Side-chain replacements in a minibinder against an Hpt domain-containing protein

The target was the Hpt domain-containing protein from Pelagovum pacificum.

Target sequence: MRPMTPDPTPTFDARDVPSTITPSEPSEYDRGVIRQLWLDHGDTGAERQICRTITALEGALAGADRAIADGRLAEVSTYARQISRLGASIGFRSVARIAPMVEETAIRRDPAAVASTLARLTRHCDRSIYEIWDISGT

Starting binder sequence: SREEDEEQVETLAEFIESLEPGLARIREEMVQVEEEIAALRELAASGSGTQDDLEAYIQAVYKLEELKDNAAAVPKLIALLTANKAATEERIN

Predicted structure:
């Protein structure tokens, strides 16, 4: 991959701009939680636990999507709480932080806020799932 | 039952009706963030930008992309709720 020169259209001095700017909000990990999984379960056990939890996360997201499409905001809140606990258990810090925001918007019955925060949560879940294997490698 | 279906139609209609003001709020915030980005570009062009201004610019770009994604989610939800409402109405006769 070629080194990028910083050249965004908005210009502070090009030397002050990071060489790349990602357009999306970055994922956050709790590396202490991740390290503890490996200590508790070994390499194979930790990977198995992470995969099972990812499957549960994807299921809870699908459940939240079905619930919001039927206007069942109490169920969205329940799925969000489940997503928060699942994300925390495998060190998906941003998932654990954003999921309570979905829960809060569902409790106050603001469907547009639920839609927007659930979309944000989905993006962070997808990115965390995609990236976890890069941070656990070598 | 028919009574549960009639209540569901009302629930879905109320959610659909509330989503348009929500989308308008998201779009209004997008305008505000676009104006902030434009102001920070002007500051950079004049050579007056500080490191804090650079950080604010980066955060505003992230925020704008988040708002675009959020604005796209609301029409999808309206379509889903509308389809579910229509299906429920069909069951009622």
């Amino acid at each position: 991959m070629r080194p990028m020169t910083p050249d965004p259209t908005p210009t502070f001095d090009a030397r002050d701009v990071p060489s790349t700017i990602t357009p999306s909000e970055p994922s956050e990990y709790d590396r202490g939680v991740i390290r503890q999984l490996w200590l508790d379960h070994g390499d194979t056990g930790a990977e198995r636990q992470i995969c099972r939890t990812i499957t549960a996360l994807e299921g809870a997201l699908a459940g939240a999507d079905r619930a919001i499409a039927d206007g069942r905001l109490a169920e969205v809140s329940t799925y969000a709480r489940q997503i928060s606990r699942l994300g925390a258990s495998i060190g998906f810090r941003s998932v654990a932080r954003i999921a309570p925001m979905v829960e809060e918007t569902a409790i106050r019955r603001d469907p547009a806020a639920v839609a927007s925060t659930l979309a944000r949560l989905t993006r962070h879940c997808d990115r965390s799932i995609y990236e976890i294997w890069d941070i656990s490698g070598t | 039952s028919r009574e549960e279906d009639e209540e569901q139609v009302e629930t879905l209609a109320e959610f659909i009706e509330s989503l348009e003001p929500g989308l308008a709020r998201i779009r209004e915030e997008m305008v505000q963030v676009e104006e902030e980005i434009a102001a920070l570009r002007e500051l950079a062009a004049s050579g007056s930008g500080t490191q804090d201004d650079l950080e604010a610019y980066i955060q505003a770009v992230y925020k704008l992309e988040e708002l675009k994604d959020n604005a796209a989610a609301v029409p999808k939800l309206i379509a889903l709720l509308t389809a579910n409402k229509a299906a429920t109405e069909e069951r009622i006769n």

All structures, and all gains, losses and ties in binding, were computed rather than measured.

Round one made Y57L in the binder's second helix. The starting design, which served as the template, could not be placed reliably on the target, so its Tyr57 had no assignable partners. The variant's predicted hold was neither firmer nor looser. With leucine replacing the aromatic ring, placement remained uncertain.

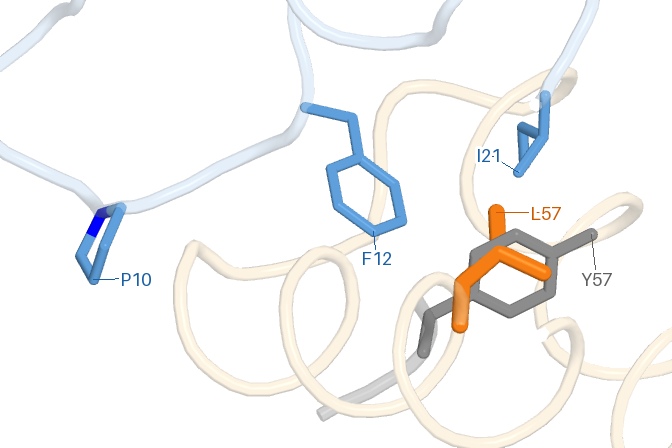
Y57L is shown near target Pro10, Phe12 and Ile21, with the old side chain gray, the new one orange and target residues blue. The close-ups each come from a single predicted structure, whose polar contacts are dashed; some don't hold up in repeat predictions, and the text doesn't count them.

Round two combined L12I+L80Y, changing a leucine in each helix, neither with known contacts. The prediction was poorer binding. Branching near the backbone and a bulky ring can both disturb helical packing, but no trustworthy complex was available to test either explanation.

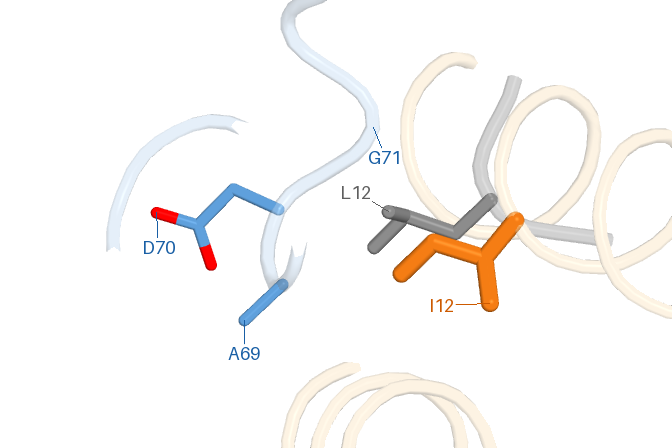
L12I is shown with target Ala69, Asp70 and Gly71.

Round three tried F15I+L54K+E65V, at one first-helix and two second-helix positions whose partners were unknown. Predicted affinity stayed about level with the template's. Losing a ring and moving a charge had not settled the binding mode.

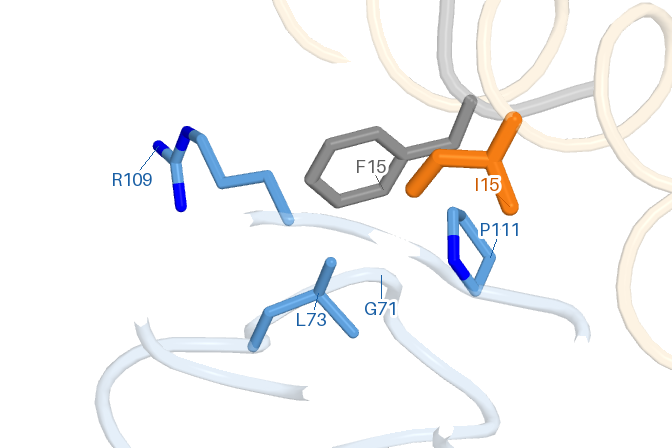
F15I is shown with target Gly71, Leu73, Arg109 and Pro111.

Round four made L54A+E66L+N84D, all in the second helix and all without established contacts. Per the model, the set probably impaired recognition of the target. The variant also lacked a dependable placement, leaving the loss unexplained.

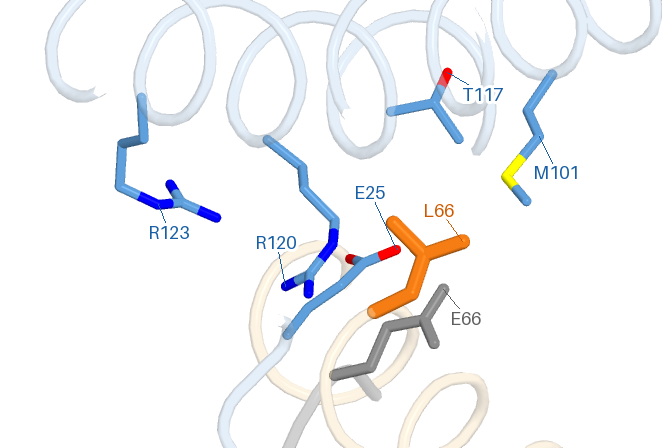
E66L is shown with target Glu25, Met101, Thr117, Arg120 and Arg123.

Round five, R41V+D69Y, exchanged a charged residue in each helix, neither with a defined partner, for an uncharged one. This was predicted to be neutral for binding. The added hydrophobic surface produced no credible interface.

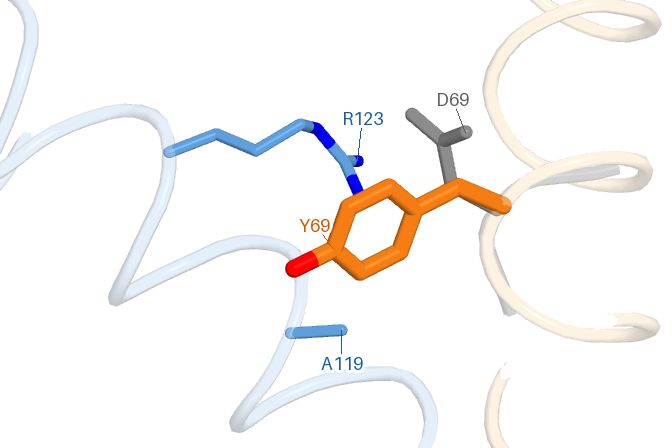
D69Y is shown with target Ala119 and Arg123.

Round six tested R41F+L54E+Y62L across both helices, again with the old contacts unknown. The combination was predicted to weaken binding. Its position on the target was too uncertain to implicate any one replacement.

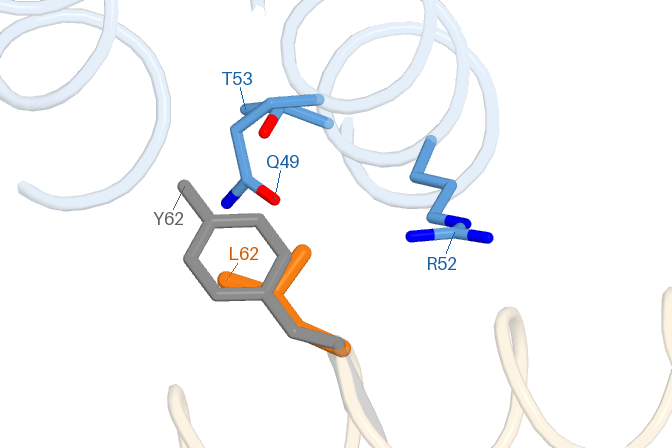
Y62L is shown with target Gln49, Arg52 and Thr53, with the old binder superimposed on the new pose.

Round seven paired L12I+E65K, a leucine isomer in the first helix and a charge reversal in the second, at sites with no assigned partners. The modelled hold was looser than the template's, and placement stayed unresolved. Both variants carrying Ile12 had now fared worse, though neither isolated it.

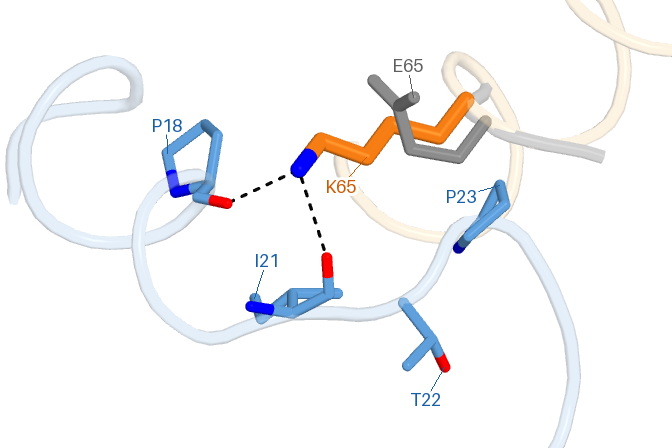
E65K is shown with target Pro18, Ile21, Thr22 and Pro23.

Round eight introduced L19F+R41E in the first helix together with E66P in the second, none with known contacts. The forecast was poorer binding. No reliable complex emerged, but proline lacks the amide hydrogen a helix needs and may have distorted the binder.

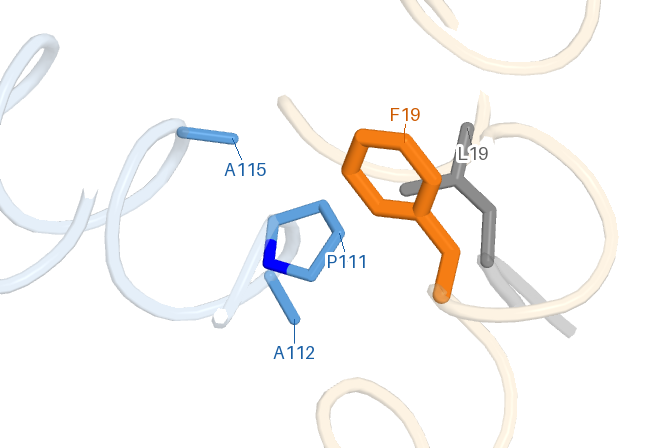
L19F is shown with target Pro111, Ala112 and Ala115.

Round nine made F15M alone, in the first helix, where Phe15 had no established partner. Predicted affinity rose above the template's. The binder now had a credible placement, with Met15 resting against target Gly71 and Pro111. A flexible, unbranched chain probably suited this surface better than a rigid ring or the isoleucine of round three. This variant became the template.

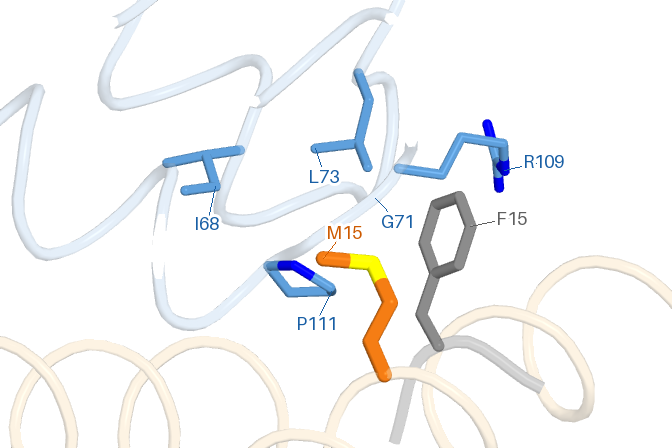
F15M is shown with target Ile68, Gly71, Leu73, Arg109 and Pro111.

Round ten tried L80F in the second helix, where Leu80 lay against target Ala69. The model suggested impaired recognition. Phe80 still met Ala69, but binder Asp69 lost its packing against target Arg123. The larger ring may have shifted the helix, a reading compatible with the poor showing of Tyr80 in round two.

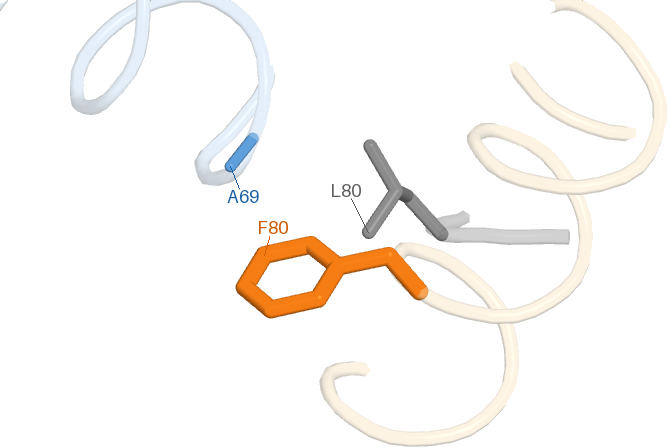
L80F is shown with target Ala69.

Round eleven combined L19A+A44S in the first helix. Leu19 had leaned on target Pro111 and Ala112, and Ala44 on target Phe12. The pair was predicted to be highly beneficial. Ala19 only grazed the old partners, while binder Ser18 and Leu77 gained contact with Pro111. Ser44 stayed against Phe12 and hydrogen-bonded to the target backbone at Phe12 and Ala14. Trimming position 19 may have let the helices settle closer while serine anchored a distant patch, although their contributions were not separated. Both entered the template.

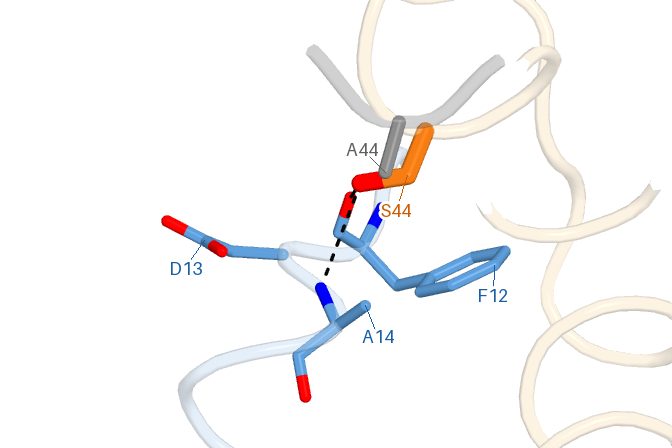
A44S is shown with target Phe12, Asp13 and Ala14.

Round twelve made Y57F+Y62Q+E66S in the second helix. Tyr57 had covered target Phe12, Ala14 and Val17, Tyr62 had brushed target Thr22, and Glu66 had formed a salt bridge with target Arg120. Binding was predicted to be essentially unchanged. Phe57 kept the same partners, Gln62 skimmed target Ile21 and Ser24, and Ser66 had no lasting contact. Unless effects cancelled, both the Tyr57 hydroxyl and the salt bridge were dispensable.

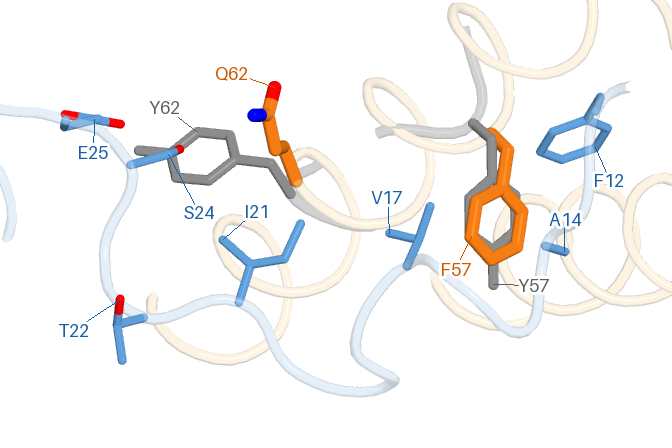
Y57F+Y62Q is shown with target Phe12, Ala14, Val17, Ile21, Thr22, Ser24 and Glu25.

Round thirteen tested D53S+Y62W in the same helix, where Asp53 lay against target Phe12 and Tyr62 lightly met target Thr22. The computed hold matched the template's. Trp62 spread over the target loop from Pro23 to Pro26, and binder Ser44 gained a hydrogen bond to the backbone of target Asp13, but Ser53 scarcely reached Phe12. The gains may have been minor, or offset by that loss.

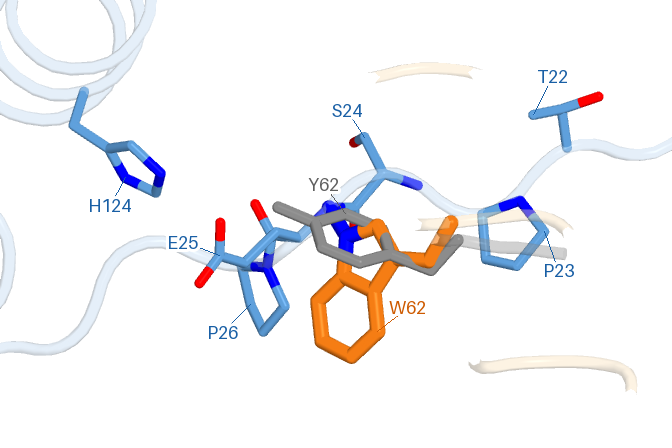
Y62W is shown with target Thr22, Pro23, Ser24, Glu25, Pro26 and His124.

Round fourteen made L23D in the first helix, where Leu23 just reached target Ala112. The predicted result was poorer binding. Asp23 made no persistent target contact. So faint a lost contact hardly explained the decline; aspartate, being charged and a poor helix former, may have unsettled the binder's own packing.

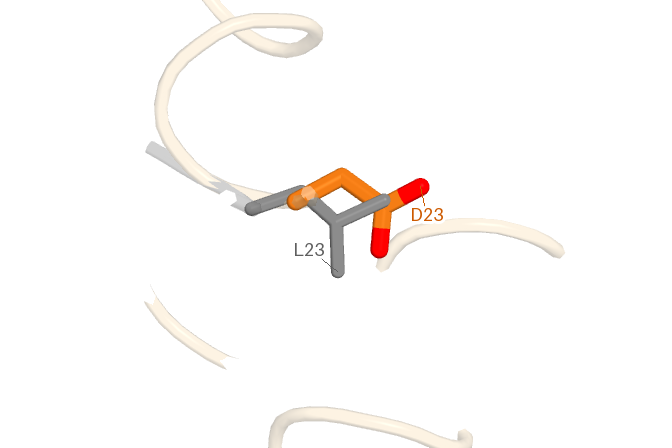
L23D is shown with no target residue near enough to be drawn.

Round fifteen tried V61L in the second helix, where Val61 had no stable target partner. Modelled affinity stayed level with the template's. The longer leucine reached target Ile21, but this extra hydrophobic contact apparently added little.

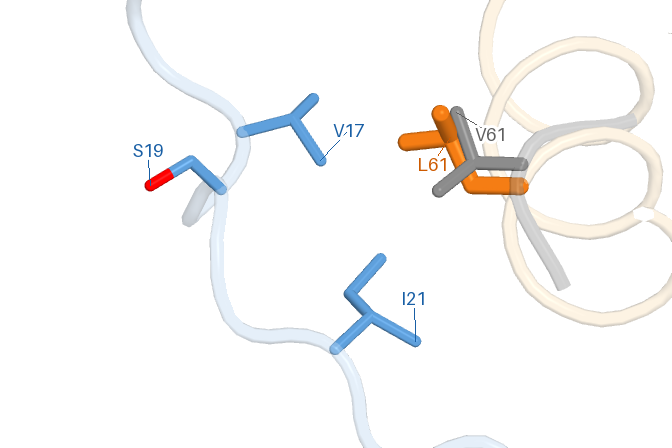
V61L is shown with target Val17, Ser19 and Ile21.

Round sixteen made I58V, shortening a second-helix residue that rested on target Val17. Per the model, recognition probably remained intact. Val58 kept that contact, while binder Glu66 lost its salt bridge to target Arg120. As in round twelve, the bridge seemed expendable.

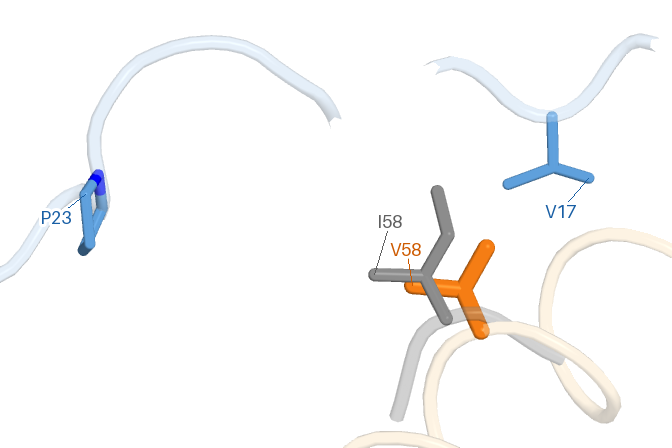
I58V is shown with target Val17 and Pro23.

Round seventeen combined A19G+R41L+V74S. In the first helix, Ala19 had grazed target Pro111 and Ala112, and Arg41 target Ala14; in the second, Val74 had sat against Ala112. The set was predicted to be severely detrimental. The binder could no longer be placed reliably. Helix-loosening glycine and polar serine may together have undermined the patch over Ala112, though Leu41 could not be excluded as a cause.

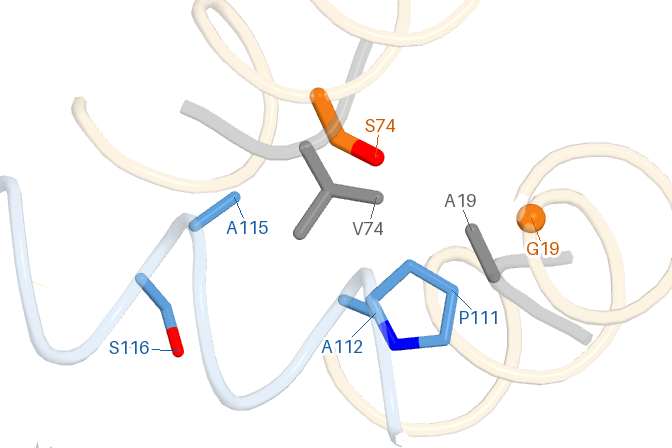
V74S+A19G is shown with target Pro111, Ala112, Ala115 and Ser116.

Round eighteen, E65S+E66M+D69Q, removed a cluster of acids from the second helix. Glu65 had no regular partner, while Glu66 and Asp69 formed salt bridges with target Arg120 and Arg123, respectively. The change was predicted to strengthen binding. Ser65 brushed target Pro23, Met66 lay against target Glu25 and Arg120, and Gln69 both packed against and hydrogen-bonded to Arg123. Exposed salt bridges often yield little because water competes for the charges, so packing along the arginines, or less repulsion from Glu25, may have been worth more. All three were carried forward, with individual credit unresolved.

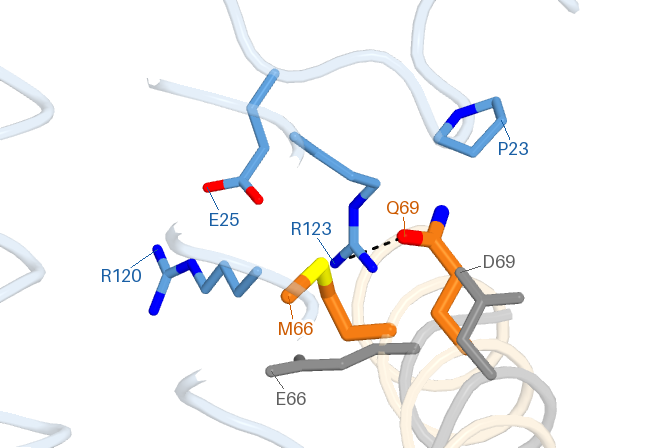
D69Q+E66M is shown with target Pro23, Glu25, Arg120 and Arg123.

Round nineteen made T11K+S44H+Q69I. In the first helix, Thr11 had touched target Gly71, and Ser44 had nestled against target Phe12 and Ala14, hydrogen-bonding to the latter's backbone. In the second, Gln69 had packed and hydrogen-bonded with target Arg123. The predicted hold was far looser than the template's, and no dependable placement survived. Lysine and histidine may have crowded close-fitting sites, and isoleucine could not supply glutamine's hydrogen bond, but any of these might have dominated.

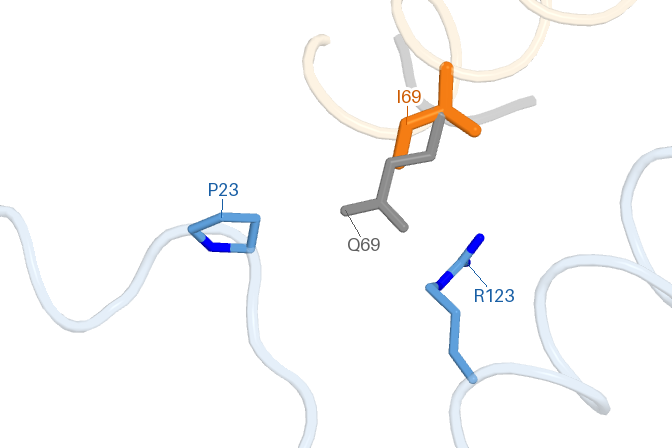
Q69I is shown with target Pro23 and Arg123, with the variant superimposed on the earlier design's pose.

The best design was therefore the round-eighteen template, carrying F15M+L19A+A44S+E65S+E66M+D69Q. It was predicted to bind far better than the start, with a confidently modelled interface.

Final binder sequence: SREEDEEQVETLAEMIESAEPGLARIREEMVQVEEEIAALRELSASGSGTQDDLEAYIQAVYKLSMLKQNAAAVPKLIALLTANKAATEERIN

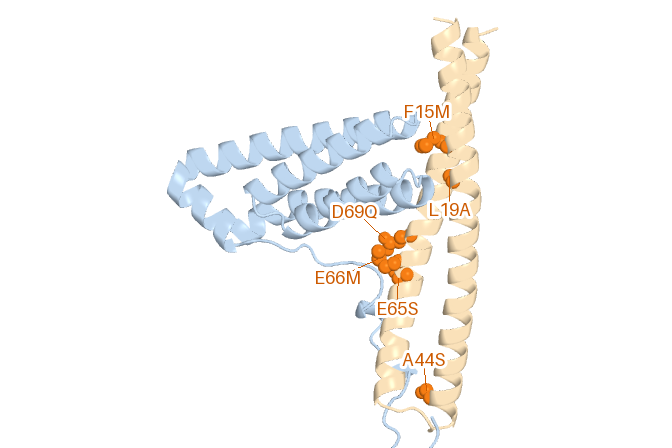
The whole final complex is shown with the target pale blue, the binder pale orange and side chains differing from the start as orange spheres.

The predictions favored compact or flexible hydrophobic side chains over the target surface spanning Ile68 to Leu73 and Pro111 to Ala115. Binder Met15, the only replacement to help on its own, covered target Gly71, Leu73 and Pro111. Binder Thr11, Leu12, Ser18, Ala73, Val74, Leu77, Leu80 and Leu81 completed this patch, with alanine favored at position 19. Binder Gln8 and Asn84 added hydrogen bonds to the target backbone at Asp70 and Ala69, respectively.

Around target Phe12, Ala14 and Val17, the models favored a small hydrogen-bonding residue at binder position 44, beside packing from binder Asp53, Leu54, Tyr57 and Ile58; Phe57 and Val58 were tolerated. Facing target Arg120 and Arg123, they favored neutral side chains, with methionine at binder position 66 and glutamine at 69 next to serine at 65.

The predictions argued against an aromatic ring at binder position 80 and aspartate at 23, and showed no net reward for enlarging 61 or 62. On the weaker evidence of combined replacements, they also discouraged Ile12, Pro66, glycine or phenylalanine at 19, a polar residue at 74, bulk at 11 or 44, and giving up the hydrogen bond at 69.